Mutations in a minibinder directed at an Anaerococcus MarR-family regulator

The starting design is an 82-residue helical minibinder with no well-defined position on its target, a MarR-family transcriptional regulator from Anaerococcus. All structures and binding changes described here are computed, not measured.

Target sequence: MNDNILEDIVRKTKLHFYMSVFREFEDSDRPLSIEESMLLEVIDYLDRPSINDLVNFLHISQPNMSYKVNVLVKKGYVRKVKNNKDQRFLHVVLTEDYLSYKQKKKEFTKDAMTRAEEKLNQKEIENLYHSLYLVDGVLGEKLEEYLKDYKGK

Starting design: GVDELAARLSPSLQAELQSLVDQFNAFMAQGGKSPEEVEAFMEEFFGKADMLFLDIQEEDDDEDLLDLYLDVENEFVLAFFQ

Modelled complex:
């Protein structure tokens, strides 16, 4: 049994991420850097974060974060919106252009899962997804613990 | 820059822009600020700048105008790094 099969899986998805960003840079009229792509992933994960949420998450100064977000706004991947309940809070939301970009990135893992499923019967597929959902849930908890501990440093 | 942006704004938005410019210049003219005081000013200043962006967008959702504003906001960012 591979003691850390999850790490091997993560490494392959990370390599694909880096290569897809490289190829997007060469083929797009609005290319994204590695840093910009990572910022978009953070915005997606935090789900409509404020600028201050991003500052706290990434430990980047307020003006530097504003600059980086403004670049993504100009590229059409994010928008700034008011919080209807508290005008002091502005939120960063993803645009349809980002969703189109995100869809292109999802095909790698989707194709891998489809090919793996071709080698399994229906019960094995059900067990695979059940186990994957369990792992995903635990990783989410570990990430949340990391984020809480990070502020303590 | 600021002058080009101001020429495209309604009078009320011009006043908001001028208020931001005045606050920035007043802060930058002051010496002896601690890093904590600079950080607090930056958080408040760029919060107001983002609100002006949204006010401009609400009045005139013109992509070129909004890009010009973002360029001006980034000029303020670069000034803090000097």

Mutations are always in the binder, and target residues are labelled as such. Each step is compared with the running best, initially the starting design.

Step 1 introduces F46K/L54V/D67F, the first two mutations in helix 3 and the third in helix 4. None of the original residues has a contact that can be assigned. The predicted effect on binding is unfavorable. The variant also lacks a reliable placement, so contacts cannot explain the result, and the starting design is retained.

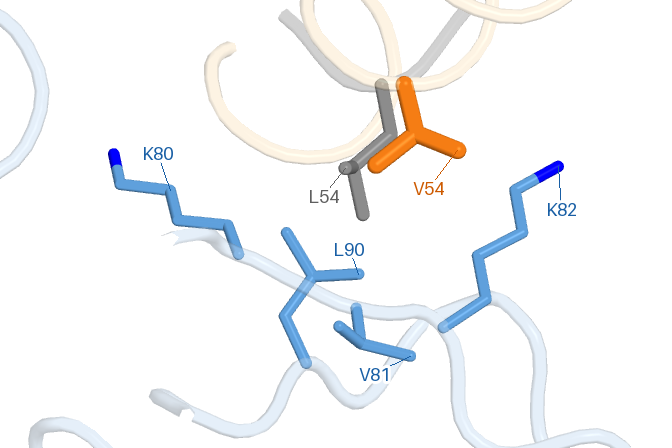
L54V near target K80, V81, K82 and L90, with the old side chain in gray, the new one in orange and target residues in blue. These views use one predicted model apiece and draw its polar contacts as dashes; some don't hold up in repeat predictions, and the text doesn't count them.

Step 2 makes L70N in helix 4, where the leucine likewise has no identifiable partner. The prediction is a better binder. The design now adopts a defined pose, with binder N70 lying against target N70 and hydrogen bonding to target K80. An amide may help fix the helix on this polar patch in a way that leucine, in this background, does not. L70N is carried forward.

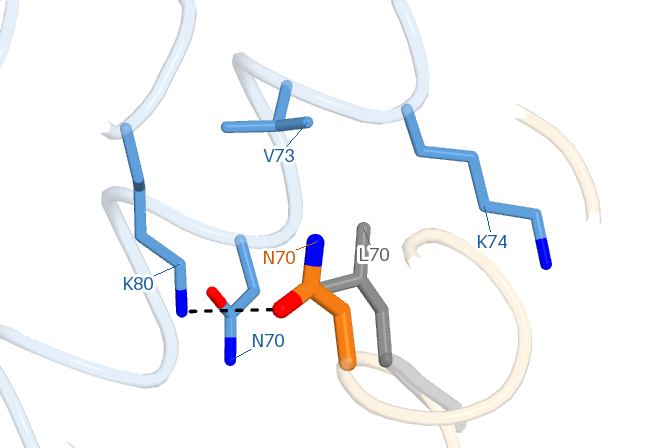
L70N with target N70, V73, K74 and K80.

Step 3 tests L54V alone. In the running best, L54 rests against K82 and L90 in the target's strands. Predicted affinity decreases sharply, and the binder no longer has a dependable position. Valine is shorter than leucine and less suited to a helix, and this interface may be too tenuous to absorb the difference. L54 stays.

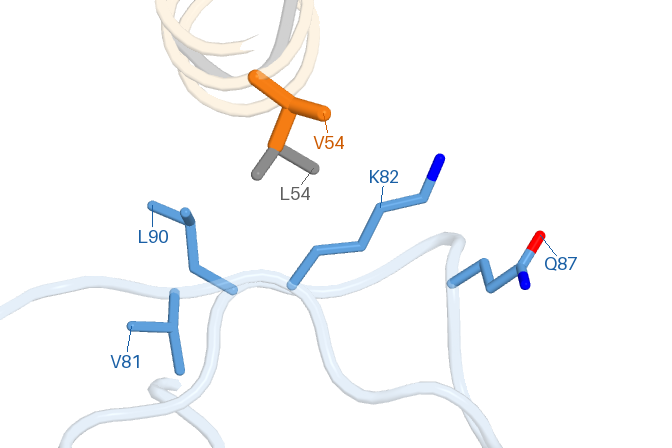
L54V, laid onto the earlier design's pose, with target V81, K82, Q87 and L90.

Step 4 tries M42F in helix 3, where the methionine touches target P63. Binding rises, per the model. F42 keeps that contact, and binder F46, one turn along, gains a contact with target S66. Aromatic rings sit well against proline, and the larger, more rigid side chain probably seats this end of the helix more firmly. M42F is kept.

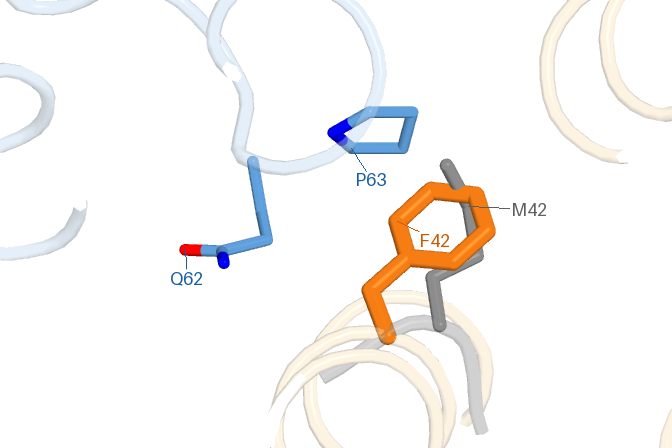
M42F beside target Q62 and P63.

Step 5 combines D50V/V77S/F81M. D50, in helix 3, touches target L90, while in helix 4, V77 meets target P63 and Y67 and F81 meets target P63 and N64. Swapped into the running best, the set is predicted to impair binding severely, and the defined pose disappears. A hydroxyl on the largely nonpolar proline and tyrosine surface could be costly, as could removing an acid near the target's lysines, but the effects cannot be separated. None of these mutations is kept.

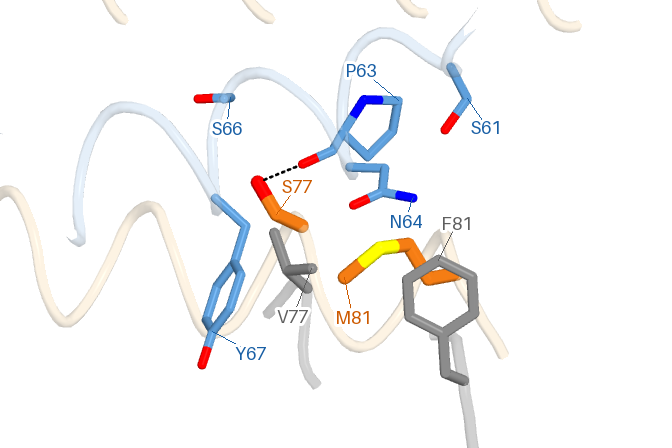
V77S and F81M with target S61, P63, N64, S66 and Y67.

Step 6 makes F53M in helix 3, replacing a ring that lies against target K80 and L90. Applied to the running best, it strongly disfavors predicted binding. The variant cannot be placed with confidence, which suggests that a flexible methionine is a poor substitute for a broad ring over the leucine and the lysine's hydrocarbon stem. F53 stays.

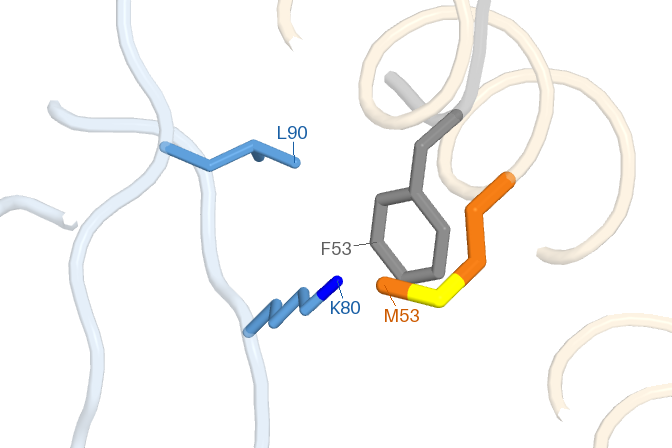
F53M with target K80 and L90.

Step 7 makes N70W, replacing the asparagine that contacts target N70 and hydrogen bonds to target K80. The computed effect is highly unfavorable, and no reliable pose remains. Tryptophan cannot accept the same hydrogen bond and is probably too bulky for this site. The asparagine is retained.

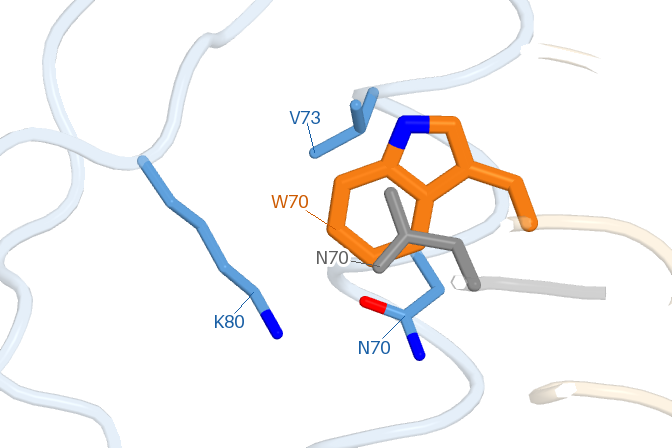
N70W with target N70, V73 and K80.

Step 8 makes E63K in helix 4, where the glutamate has no consistent partner on the target. The result is predicted to be a better binder. K63 only grazes target V73 and K74, and such marginal contact does not explain the gain, especially with a positive charge arriving near a target lysine. E63K joins L70N and M42F in the running best.

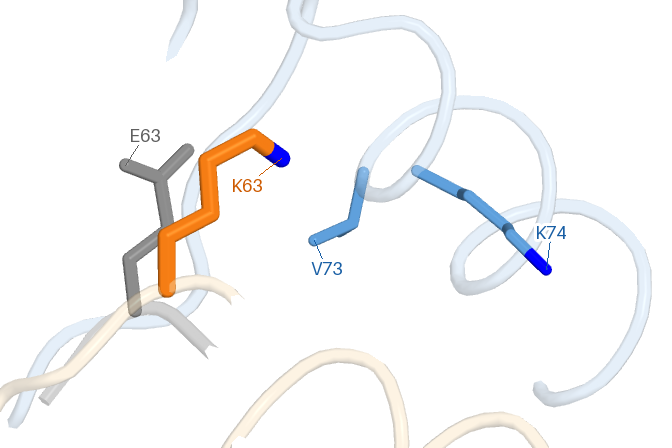
E63K near target V73 and K74.

Step 9 makes Q57E in helix 3, where the glutamine hydrogen bonds to the backbone of target K80. Modelled affinity decreases greatly. E57 forms no lasting contact with the target. Glutamate has nearly the same shape as glutamine but no side-chain hydrogen bond donor, so losing the backbone bond is a likely cause. Q57 stays.

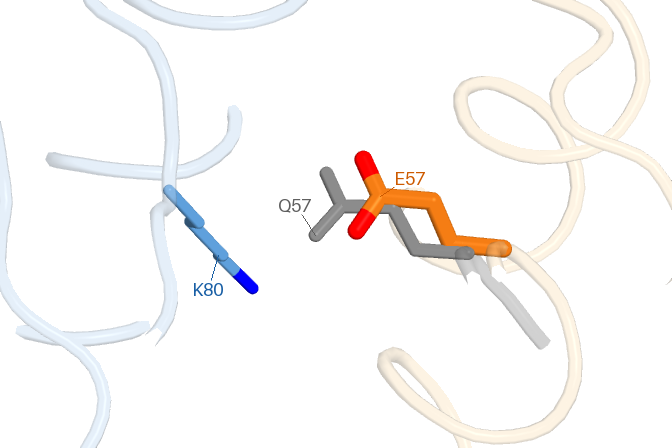
Q57E near target K80.

Step 10 tries L54V on the current running best, in which L54 still contacts target K82 and L90. Binding drops steeply, per the model, and the pose again becomes uncertain. M42F and E63K apparently do not free the design from its dependence on this leucine, which is retained.

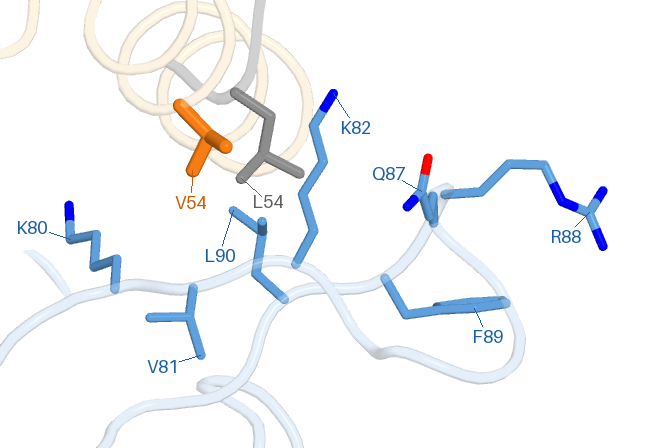
L54V with target K80 to K82 and Q87 to L90.

Step 11 makes E73D in helix 4. The glutamate hydrogen bonds to target N70 and forms a salt bridge with target K80. This change is predicted to impair binding substantially. D73 hydrogen bonds to target S66 and N70, but the salt bridge is gone, as is the contact between binder F46 and target S66. Since the charge is unchanged, the likely problem is that aspartate, one methylene shorter, fails to reach the lysine. E73 stays.

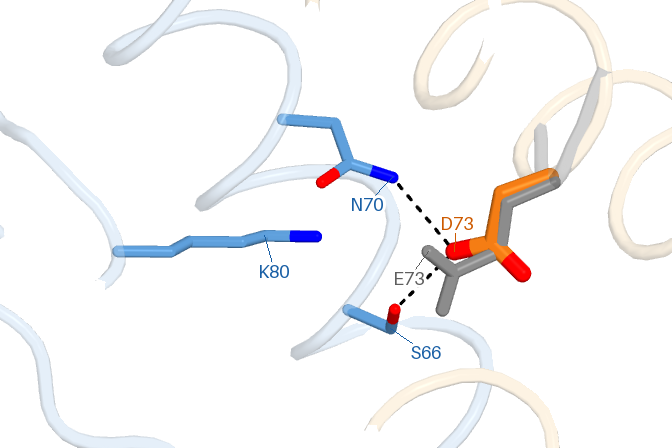
E73D with target S66, N70 and K80.

Step 12 combines N70L/V77A/F81M, all in helix 4. Binder N70 touches target N70 and hydrogen bonds to target K80, V77 contacts target P63 and Y67, and F81 contacts target P63 and N64. Applied to the running best, the combination favors binding in the model. L70 spreads across target N70, V73 and K74, A77 keeps the valine's partners, and M81 extends to target Y67 while retaining those of the phenylalanine. Elsewhere, D50 gains a salt bridge with target K80, K63 hydrogen bonds to the backbone of target K74, and D67 meets that same lysine, while Q57 loses its backbone bond.

The smaller alanine and more flexible methionine may let helix 4 settle into a position that suits leucine at 70, although no single mutation can be credited. Context evidently matters, since L70 was present in the poorly placed starting design and F81M was part of step 5. All three mutations are carried forward.

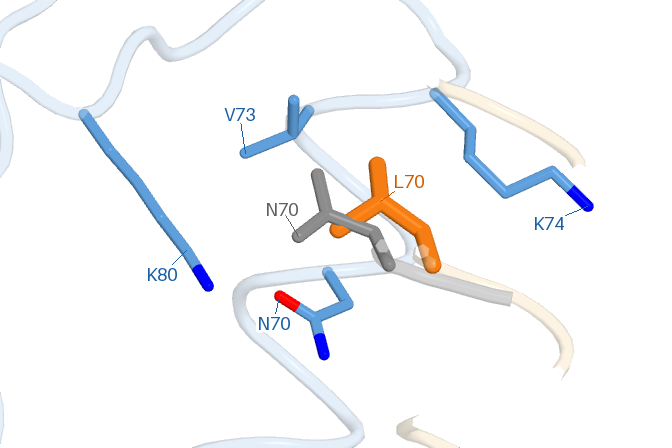
N70L with target N70, V73, K74 and K80.

Step 13 combines Q23E/L54V/Q57E. Q23, in helix 2, has no regular contact with the target, nor now does Q57, while L54 touches target K82 and L90. The predicted effect is neutral. E23 remains unengaged, V54 contacts target K80, K82 and L90, and E57 forms a salt bridge with target R79. Binder D55 and E58 pair with target K82, while F53 loses contact with target K80. Q57E may be tolerated here because there is no longer a backbone bond to lose. The new salt bridges bring no clear net gain, and the running best is unchanged.

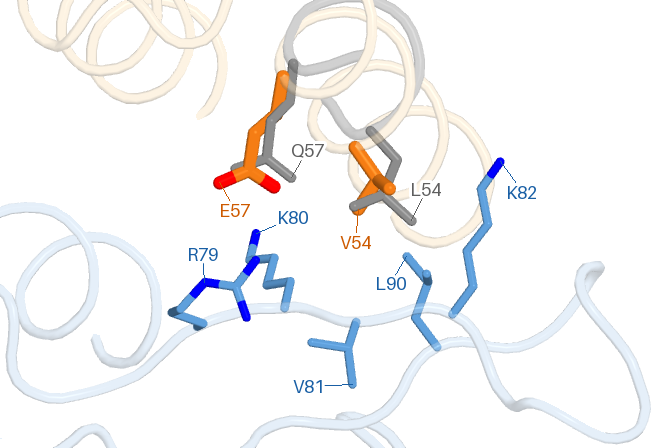
L54V and Q57E with target R79, K80, V81, K82 and L90.

Step 14 isolates L54V, replacing the leucine that lies against target K82 and L90. Essentially no change in binding is predicted. V54 keeps both partners and adds target K80, F53 gains target V73, and D55 and E58 again form salt bridges with target K82, so those bridges do not require Q23E or Q57E. The contrast with steps 3 and 10 suggests that the interface formed in step 12 can accommodate a shorter side chain here. L54 is retained.

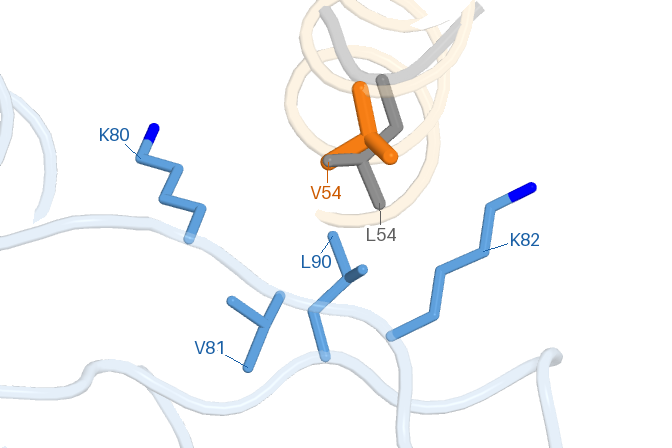
L54V with target K80, V81, K82 and L90.

Step 15 makes P35K in helix 3, at a position with no persistent target contact. Predicted affinity is maintained. K35 does not engage the target either, which probably explains why the added charge matters so little. The mutation is not adopted.

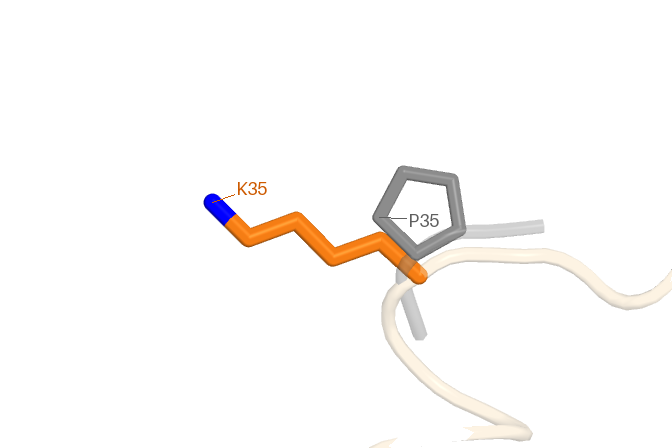
P35K, with no target residue close enough to be drawn.

Step 16 tries E73Q, replacing the glutamate that hydrogen bonds to target N70 and pairs with target K80. Binding holds about steady, per the model. Q73 hydrogen bonds to target S66, N70 and K80. Together with E73D, this suggests that reaching the lysine matters more than carrying a charge, although the two were tested in different backgrounds. E73 is retained.

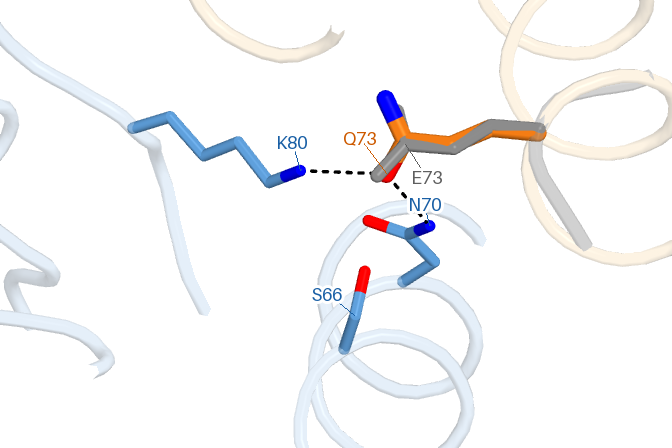
E73Q with target S66, N70 and K80.

Step 17 combines G47Q/M51F/L54V in helix 3. G47 has no stable contact, M51 brushes target K82, Q87 and L90, and L54 rests on target K82 and L90. Swapped into the running best, the set does not appreciably alter predicted binding. Q47 hydrogen bonds to the backbone of target R88, F51 lies against target K82 and Q87 through L90, and V54 adds target K80. E58 gains a salt bridge with target K82, while F53 loses target K80. The broader contact with this loop and the adjoining strands yields no evident benefit, and the set is not adopted.

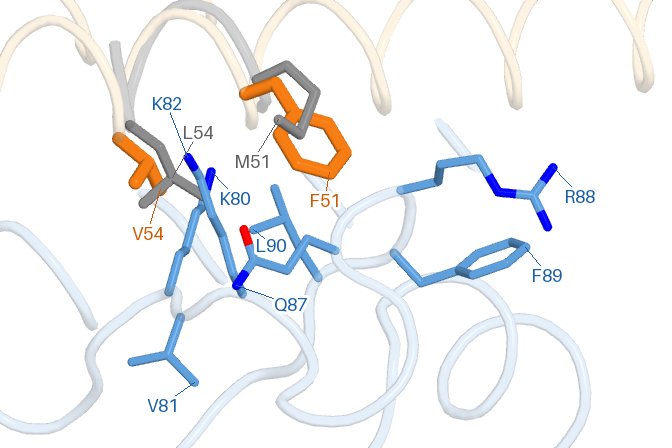
M51F and L54V with target K80 to K82 and Q87 to L90.

The best design overall is that of step 12, which differs from the start by M42F/E63K/V77A/F81M, position 70 having returned to leucine. It has a confidently modelled interface and is predicted to bind far better than the starting design.

Final design: GVDELAARLSPSLQAELQSLVDQFNAFMAQGGKSPEEVEAFFEEFFGKADMLFLDIQEEDDDKDLLDLYLDVENEFALAFMQ

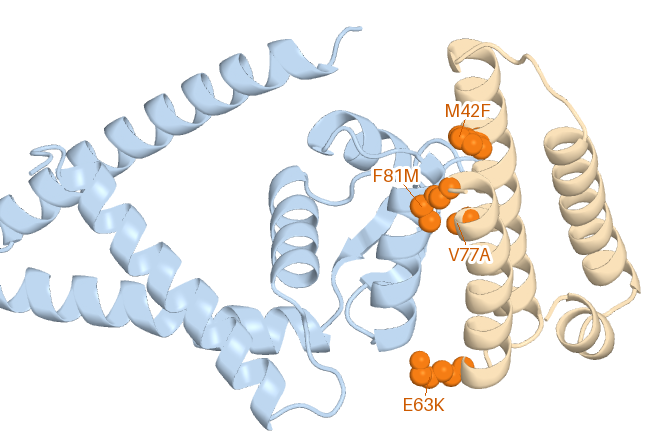
The final complex, with the target in pale blue, the binder in pale orange and side chains that differ from the start as orange spheres.

Against this target, the predictions favor nonpolar cover around target P63 and Y67, supplied by binder helices 3 and 4. F42, F46, A77, F80 and M81 surround the proline, and N74, A77, L78 and M81 meet the tyrosine. Phenylalanine is preferred to methionine at 42, while a small residue at 77 and a flexible one at 81 do well together with L70. On the target's strands, the predictions favor a ring at 53 against target K80 and an aliphatic residue at 54 against target K82 and L90, with leucine the safer choice across backgrounds.

The polar part of the interface centers on target N70, K74 and K80. Binder D50 and E73 pair with target K80, E73 and N74 hydrogen bond to target N70, and K63, D67 and D71 engage target K74. Position 73 appears to need a long polar side chain, either glutamate or glutamine, and position 70 a medium-sized one, asparagine or leucine depending on its surroundings. The predictions argue against tryptophan at 70, aspartate at 73, methionine at 53, and glutamate at 57 while glutamine there bonds to the target backbone. Extra contacts around target R79, K82 and Q87 to F89 are tolerated but bring no clear predicted advantage.